# Editing an antibody Fv against a PadR family regulator

The target was a PadR family transcriptional regulator from Bacillales, or possibly one domain of it.

Target sequence: MKMKDNWTFQLKKGSFELAILFLLHSEPMYGYEITKRLKETEELSISGGAIYPILNRMYKKGFINFYWGESDKGPPKKYYYINELGLKTLRSRMDTYQKVYKALSSLGGDKIDS

Starting antibody Fv: VH: QVQLQESGPGLVKPSETLSLTCTVSGGSISSDNYLWGWIRQPPGKGLEWIGSILITVLPFYNPSLKSRVTISVDTSKNQFSLKMNSMTAADTAVYYCARTGKLQDEDSGKYQLNYFAYWGQGTLVTVSS VL: QSALTQPPSVSGAPGQRVAISCTGSSALIKKSTSVHWYQQLPRTAPKLLIYGSSNRPSGVPDRFSGSQSGTSASLVITGLQPEDEADYFCQSYQKKFLIAVFGTGTKVTVL

The predicted pose of the binder on its target:
């Protein structure tokens, strides 16, 4: 299988932290739950095992925390939640994302489509 | 030790909005892994959880009250607040603010920690014309 | 929504044993769910009495004990004393341990 466009891969990879912050800004979620929500969109889809290194990195950066919830079946679940730094980061990165998109669009406007 | 004190009006007219503030001392409202909650008790009746907020940013509400309740935090004043719209006589109650225990035990990962460990004294709110 | 049911009142003479039940649906009380208990003395705020179904916080006498079986939890007071005359509430949680649910309350009367 040929490798996909590296630019598209890097864009998707760089979007996972922002996507996770969006999911967690409304309620806590455990890793499987986050994976399920991301898989609802092809552009943000991620394998189940790949979510955990990203979550650990976000925890170490101080964007999220967690609490343990007991489970009737299987081991306890880690419920991740956004903290205050995480919410500030979400807002800042979304603002930056929108500004970059607008700036790129204004360079070409409608000319690419013609 | 963490201490909680409610403040706000004791009398509210029907259909108006209740605003209560809980002032926190001996600890920070910004501390991780606590729920900061509002609970009420109509005279002679039981306790009803209104809602809680996790780490200043994530509120959770009693589904029966959700449409008219907002809980928010002012970190600069070390306070959290309750706003409840469309008050009726049925909303007459003592209102308590409270904080849970730490949601997780640091080293063990054990969890039975969503109990309310610290309570304010309570403030009576009467809804009357 | 789901409710936790307690008897409205129980009574006992000094030195006796009383038990307070807390019964709910499997959504509220099951093997993996902790139940907490609060004591409310007259004209005071509730005070944590038992957490995690059976643990006593510092300062709570050992005559108070809690247990859980099936969809029921129980608070037992042995050696009942006049100062135990109070209202007692159980509590559990729903939805990721974030939505608190209180029991209907039990008045303990010391005869």
């Amino acid at each position: 299988m040929k490798m996909k466009d590296n630019w598209t891969f890097q864009l998707k990879k760089g979007s996972f932290e922002l996507a996770i912050l969006f999911l967690l800004h409304s309620e806590p979620m455990y890793g499987y739950e986050i994976t399920k929500r991301l898989k609802e969109t092809e552009e943000l889809s991620i394998s189940g095992g790949a979510i955990y290194p990203i979550l650990n990195r976000m925890y170490k950066k101080g964007f999220i925390n967690f609490y343990w919830g007991e489970s009737d079946k299987g081991p306890p679940k880690k419920y991740y939640y956004i903290n205050e730094l995480g919410l500030k980061t979400l807002r800042s990165r979304m603002d930056t994302y929108q500004k970059v998109y607008k700036a790129l669009s204004s360079l070409g406007g409608d000319k690419i489509d013609s | 030790q963490v201490q909680l004190q409610e403040s706000g009006p004791g009398l509210v007219k029907p259909s108006e909005t209740l605003s209560l503030t809980c002032t926190v001392s001996g600890g920070s409202i910004s501390s991780d892994n606590y729920l900061w909650g509002w609970i009420r008790q109509p005279p002679g009746k039981g306790l009803e959880w209104i809602g809680s907020i996790l780490i200043t940013v994530l509120p959770f509400y009693n589904p029966s009250l959700k449409s008219r309740v907002t809980i928010s935090v002012d970190t600069s004043k070390n306070q959290f607040s309750l706003k409840m719209n469309s008050m009726t006589a049925a909303d007459t109650a003592v209102y308590y603010c409270a904080r849970t225990g730490k949601l997780q035990d640091e080293d063990s990962g054990k969890y039975q920690l969503n109990y309310f460990a610290y309570w304010g004294q309570g403030t009576l709110v009467t809804v009357s014309s | 929504q789901s409710a936790l049911t307690q008897p409205p009142s129980v009574s006992g003479a000094p030195g006796q044993r009383v038990a307070i039940s807390c019964t709910g649906s499997s959504a509220l009380i099951k093997k993996s769910t902790s139940v907490h208990w609060y004591q409310q003395l007259p004209r005071t705020a509730p005070k944590l009495l038992i957490y995690g179904s059976s643990n006593r916080p510092s300062g709570v006498p050992d005559r108070f004990s809690g247990s859980q079986s099936g969809t029921s939890a129980s608070l037992v007071i042995t050696g009942l004393q006049p100062e135990d005359e109070a209202d007692y509430f159980c509590q559990s949680y729903q939805k990721k341990f974030l939505i608190a649910v209180f029991g209907t309350g039990t008045k303990v009367t010391v005869l």

The site centred on the target's strands around N65–G69 and K78–I82, the loop between them, and the neighbouring stretch L24–P28. Antibody residues carry H: or L: for the heavy or light chain, numbered sequentially along each, and target residues have no prefix. All structures were computed, as was every judgement of whether an edit helped, harmed or maintained binding.

## H:Y111N

In the starting design, the first parent sequence, H:Y111 of CDR-H3 lay against W68, G69 and P76. With asparagine there, the mutant was less likely to bind, by the model. The smaller, polar side chain found no lasting partner, and H:L103 lost Y67. Uncovering this largely nonpolar patch probably contributed.

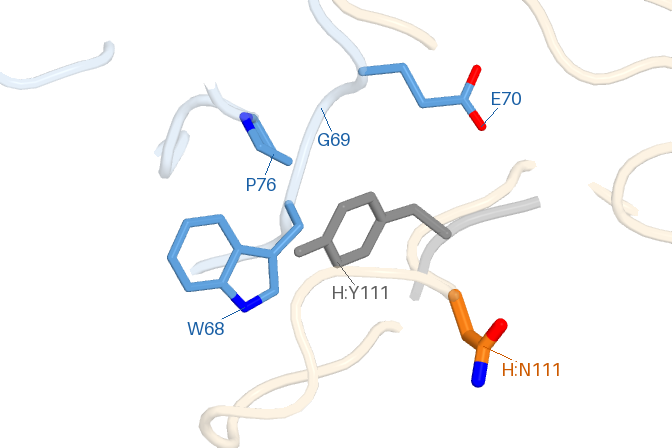
H:Y111N beside W68, G69 and P76, with the old side chain gray, the new one orange and target residues blue. Dashes in these pictures mark polar contacts in a single prediction; some don't hold up in repeat predictions, and the text doesn't count them.

## H:L58Y

Tyrosine replaced a CDR-H2 leucine that touched S26 and I82. The model rated this mutant more likely to bind, and it became the parent sequence. H:Y58 hydrogen-bonded to the backbones of L24 and I82 and rested against E27, P28, Y81 and I82. A broad ring tipped with a hydroxyl can pack and anchor itself at once, which apparently outweighed contacts lost by H:V57 and H:Q104.

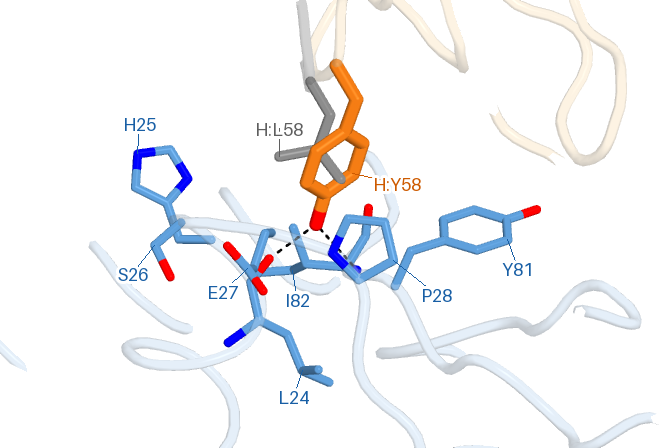
H:L58Y among L24, S26, E27, P28, Y81 and I82.

## L:Q94K

L:Q94 in CDR-L3, which had no stable target contact, was changed to lysine. The predicted likelihood of binding stayed about level, and the edit was not kept. Lysine also found no partner, so its charge seemingly gained nothing from nearby E70.

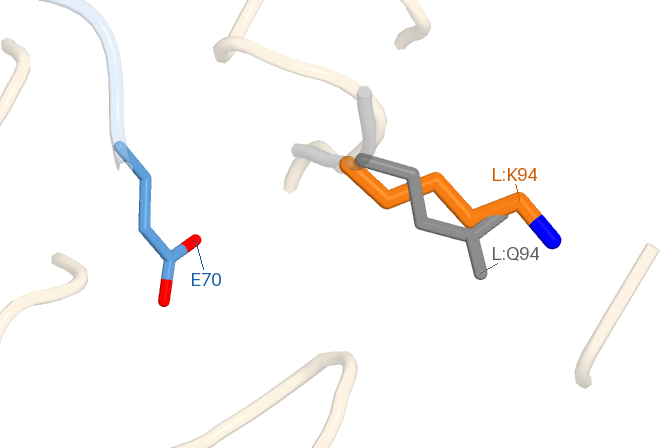
L:Q94K near E70.

## H:P59K

Lysine was next placed at H:P59, a CDR-H2 proline that did not engage the target. By the model, the mutant was about as likely to bind as the parent sequence, which was retained. The lysine stayed out of contact. H:D32 rearranged its bonds and H:N33 lost its bond to F66, changes that may have balanced out.

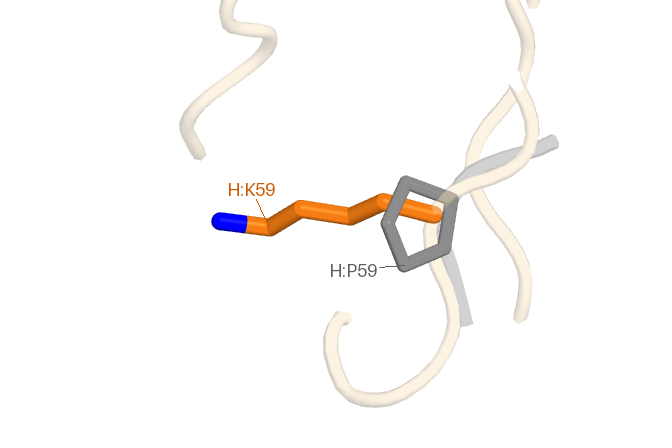
H:P59K, with no target residue close enough to draw.

## H:G109S

This edit gave a serine side chain to H:G109, a CDR-H3 glycine without a steady partner. The model saw little difference, and glycine stayed. Serine reached W68, but L:F97 slipped away from G69 and E70, and the exchange brought no evident advantage.

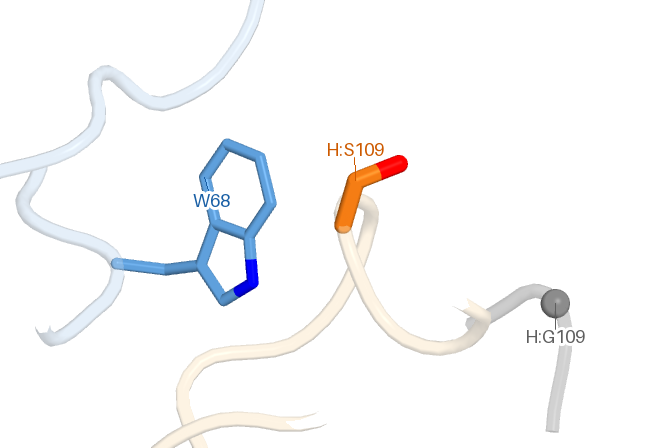
H:G109S beside W68, with the old binder laid onto the new pose.

## L:K95G

L:K95 in CDR-L3 made no persistent target contact and was reduced to glycine. The mutant was more likely to bind, by the model, so this edit joined H:L58Y in the parent sequence. The backbone of L:G95 now hydrogen-bonded to E70, while L:F97 left G69 and E70. Glycine permits backbone angles that other residues resist, and may have let the loop turn toward the glutamate.

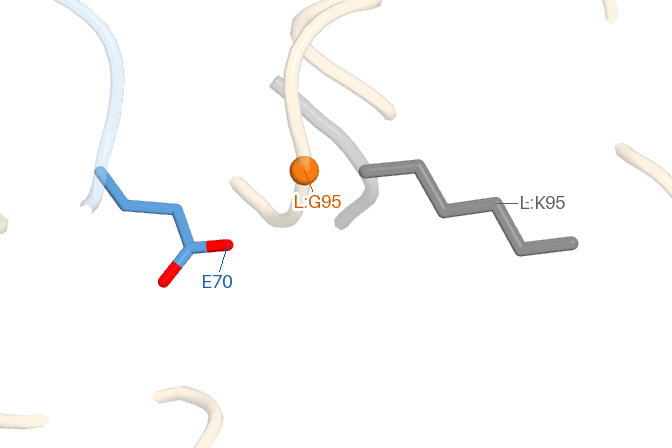
L:K95G beside E70.

## H:D32S

Serine replaced H:D32 of CDR-H1, which by now hydrogen-bonded to N65, Y81 and N83 and also leaned on Y81. Binding became less likely in the model. Serine kept a bond to N65 and reached Y81 through its own backbone, but the link to N83 vanished, and H:N33 and H:Q104 lost bonds too. A short hydroxyl side chain probably could not support the network built around the branched carboxylate.

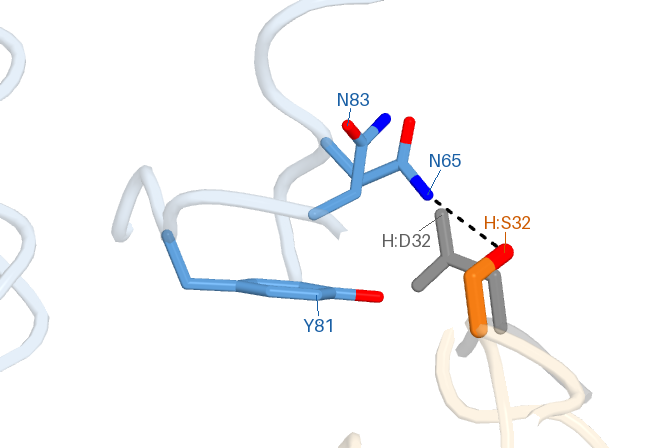
H:D32S with N65, Y81 and N83.

## H:Y111T

H:Y111, now resting on W68 and P76, was changed to threonine. The modelled chance of binding was essentially unchanged, and tyrosine was retained. Threonine gave up P76 but still covered W68, perhaps with its methyl group. Asparagine had lost both, suggesting that touching W68 mattered more than having a ring, although the two mutants had different parent sequences.

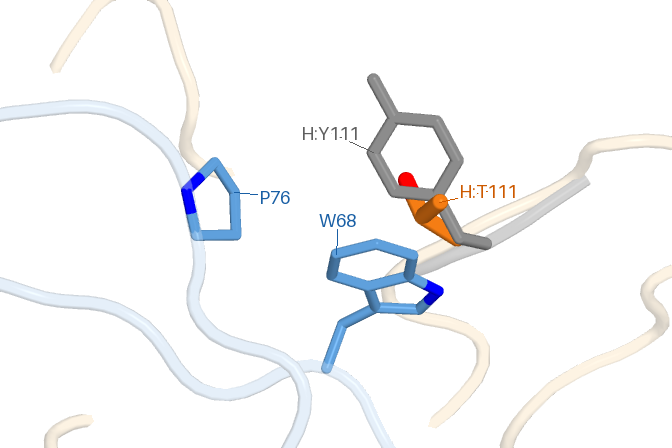
H:Y111T with W68 and P76.

## L:F97W

Tryptophan replaced L:F97 of CDR-L3, which only grazed E27, P28 and Y67. The model judged the mutant neither more nor less likely to bind, and it was set aside. The larger ring settled against E27 and P28, but the bond from L:G95 to E70 disappeared, possibly cancelling the gain.

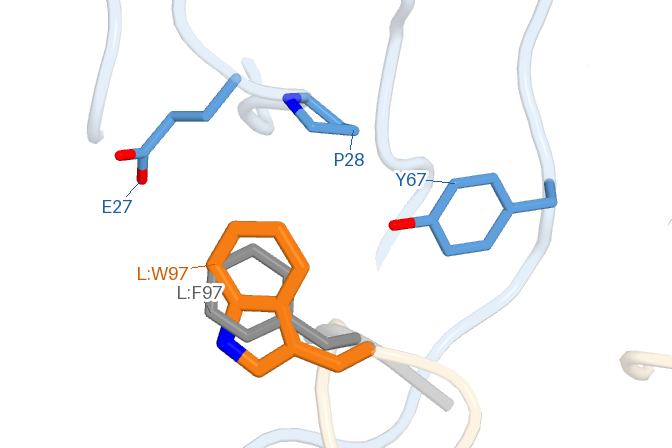
L:F97W near E27, P28 and Y67.

## H:Y58I

Isoleucine took the place of H:Y58, which bonded to the L24 and I82 backbones and nestled among L24, E27, P28, Y81 and I82. This mutant was predicted to be less likely to bind. Isoleucine touched only S26, and H:I55 lost Y81 and N83. New contacts from H:T56 apparently could not make up for the missing ring and hydroxyl.

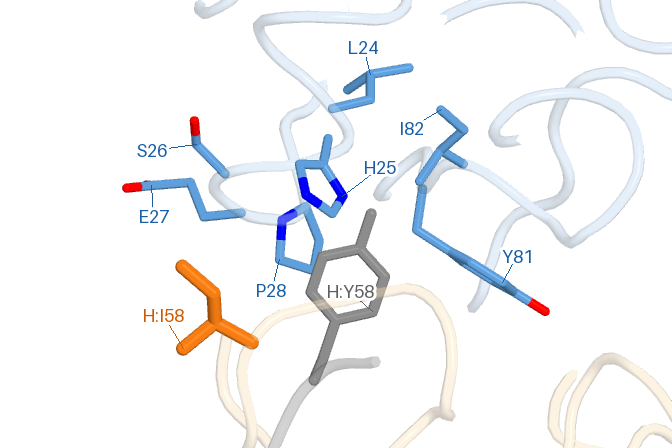
H:Y58I among L24, S26, P28, Y81 and I82.

## H:N33I

H:N33 in CDR-H1, which hydrogen-bonded to the F66 backbone and, through both side chain and backbone, to Y81, became isoleucine. By the model, the mutant was far less likely to bind. Isoleucine merely brushed N65 and Y81, and neighbouring H:D32 lost its side-chain bonds to both. Replacing an amide with branched hydrocarbon probably upset the whole polar cluster, despite some new bonds to Y81 nearby.

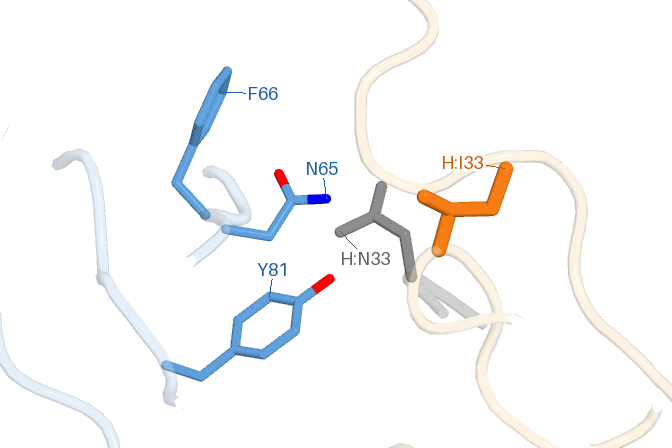
H:N33I with N65, F66 and Y81.

## L:A27R

Arginine replaced L:A27, a CDR-L1 residue in marginal contact with E70. Predicted binding held steady, and the parent sequence stood. Arginine engaged E70 no more than alanine had and formed no salt bridge, presumably because the position was too peripheral.

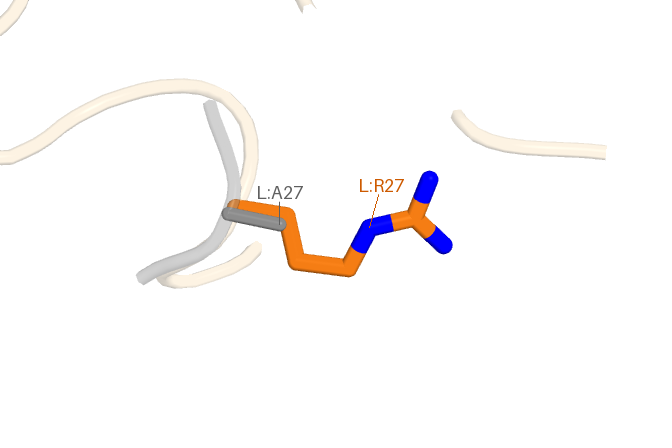
L:A27R, with no target residue near enough to be shown.

## L:Q94N

L:Q94, by now just skimming E70, was shortened to asparagine. The mutant was about equally likely to bind in the model and was not carried forward. Asparagine made the same faint contact, while L:K30 stopped packing against E70. Together with the lysine mutant, this suggested that the side chain here contributed little.

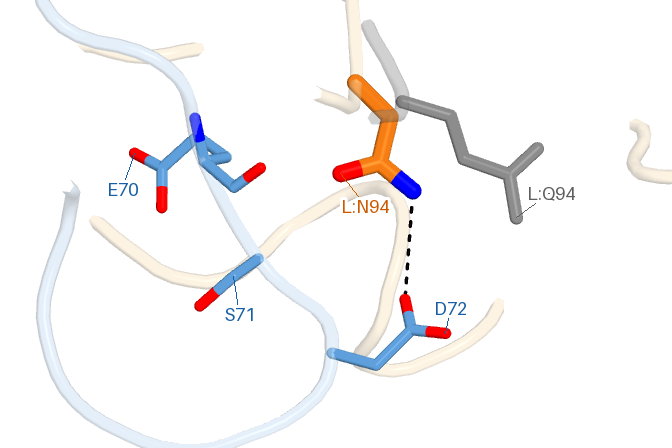
L:Q94N near E70, S71 and D72.

## H:D32L

Leucine was substituted for H:D32, the hydrogen-bonding partner of N65, Y81 and N83. The computed likelihood of binding fell sharply. Leucine only rested against N83, and, as with serine, the bonds from H:N33 to F66 and from H:Q104 to N65 were lost. Leucine resembles aspartate in shape but its side chain cannot hydrogen-bond, which may explain why it fared worse than serine.

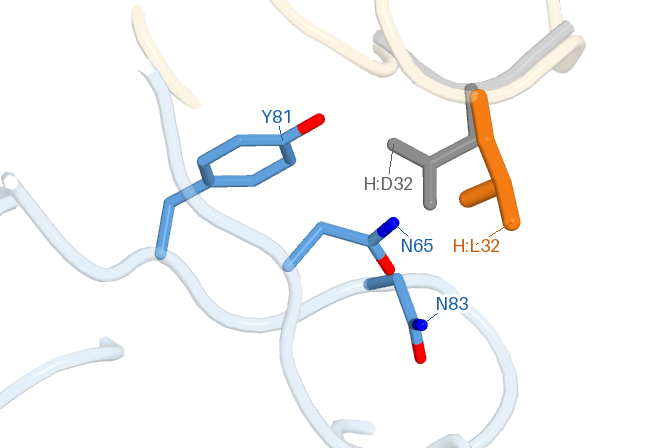
H:D32L with N65, Y81 and N83.

## L:S32N

L:S32 in CDR-L1, bonded to the S71 backbone and touching P76, became asparagine. The model found binding about as likely as before, and serine stayed. Asparagine kept P76 and bonded to the G74 backbone instead, so this target loop seemed to offer interchangeable partners for a small polar residue.

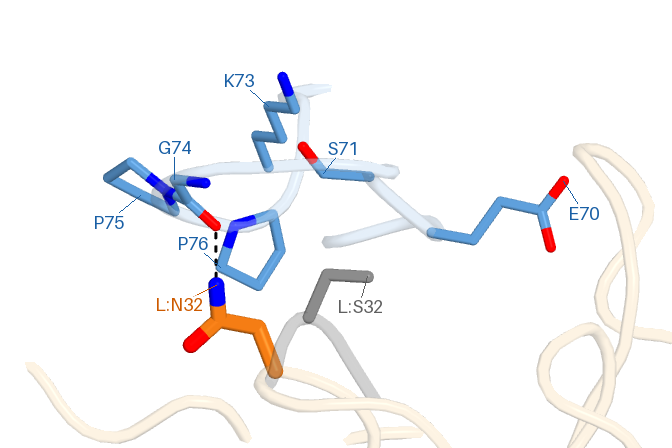
L:S32N beside S71, G74 and P76.

## H:Y58R

Arginine replaced H:Y58, whose ring lay by P28 and Y81 and whose hydroxyl reached the L24 and I82 backbones. The mutant was much less likely to bind, by the model. Arginine bonded only to the S26 backbone, and the disturbance spread to CDR-H1, where H:D32 lost bonds to N65 and Y81, and H:N33 to F66. A flexible, charged chain was seemingly a poor substitute for the ring, even with acidic E27 close by.

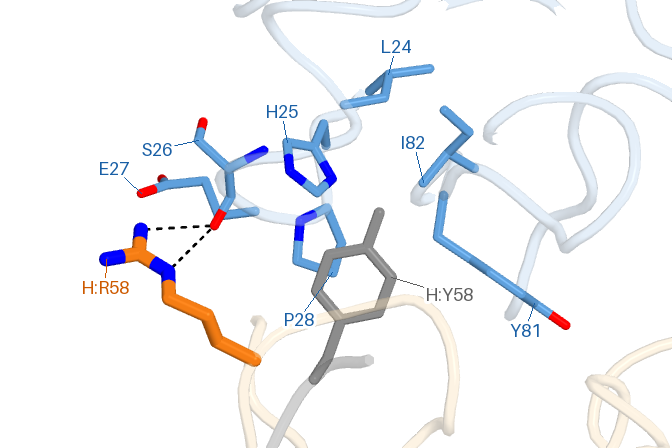
H:Y58R among L24, S26, E27, P28, Y81 and I82.

## H:Y58T

The same tyrosine, bridging the L24–P28 stretch and Y81–I82, was exchanged for threonine. The model ranked the mutant less likely to bind than the parent sequence. Threonine bonded to the S26 backbone alone, H:D32 shifted its contacts, and H:N33 again lost F66. A hydroxyl by itself was apparently insufficient without a ring to pack and carry it to L24 and I82.

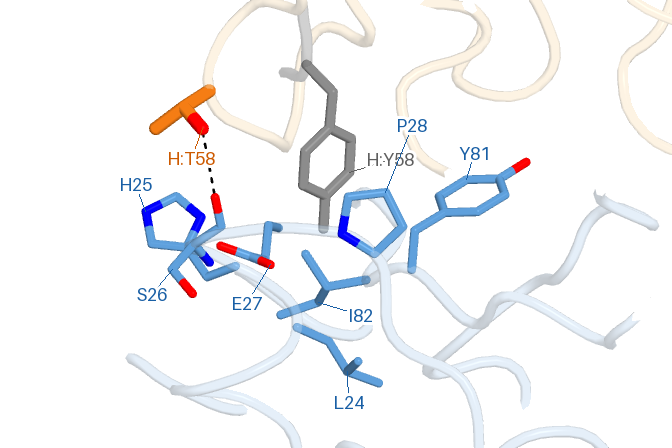
H:Y58T among L24, S26, P28, Y81 and I82.

## The final design and what the target favors

The best design carried H:L58Y and L:K95G and was, by the model, far more likely to bind than the starting Fv, with a confidently predicted interface.

Final sequence: VH: QVQLQESGPGLVKPSETLSLTCTVSGGSISSDNYLWGWIRQPPGKGLEWIGSILITVYPFYNPSLKSRVTISVDTSKNQFSLKMNSMTAADTAVYYCARTGKLQDEDSGKYQLNYFAYWGQGTLVTVSS VL: QSALTQPPSVSGAPGQRVAISCTGSSALIKKSTSVHWYQQLPRTAPKLLIYGSSNRPSGVPDRFSGSQSGTSASLVITGLQPEDEADYFCQSYQGKFLIAVFGTGTKVTVL

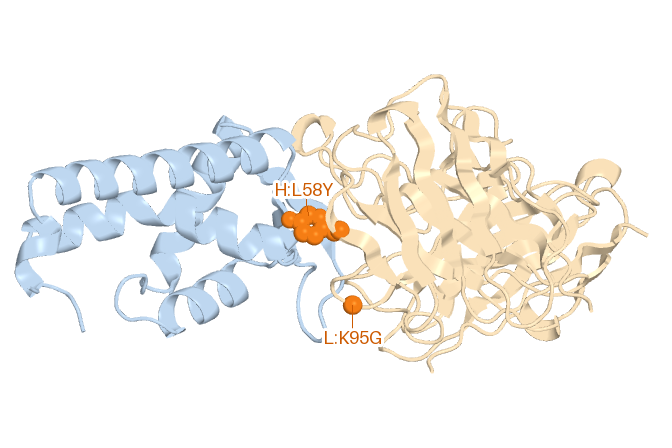
The final complex, with the target pale blue, the binder pale orange and side chains that differ from the start as orange spheres.

The predictions favored a heavy chain anchored around Y81. At H:58 they preferred tyrosine, which combined ring packing with bonds to the L24 and I82 backbones, over leucine, isoleucine, threonine and especially arginine. They also favored the compact polar pair H:D32 and H:N33 against N65, F66, Y81 and N83. At H:111, tyrosine or threonine served, both touching W68.

On the light chain, glycine was preferred to lysine at L:95, where its backbone met E70. L:K96 formed salt bridges with E27 and E33 in both the starting and final models, although no edit tested its importance. Positive charges added at L:27, L:94 and H:59 brought no predicted benefit. The changes most clearly to avoid, by the model, were aliphatic residues in the CDR-H1 polar pair and loss of the tyrosine at H:58.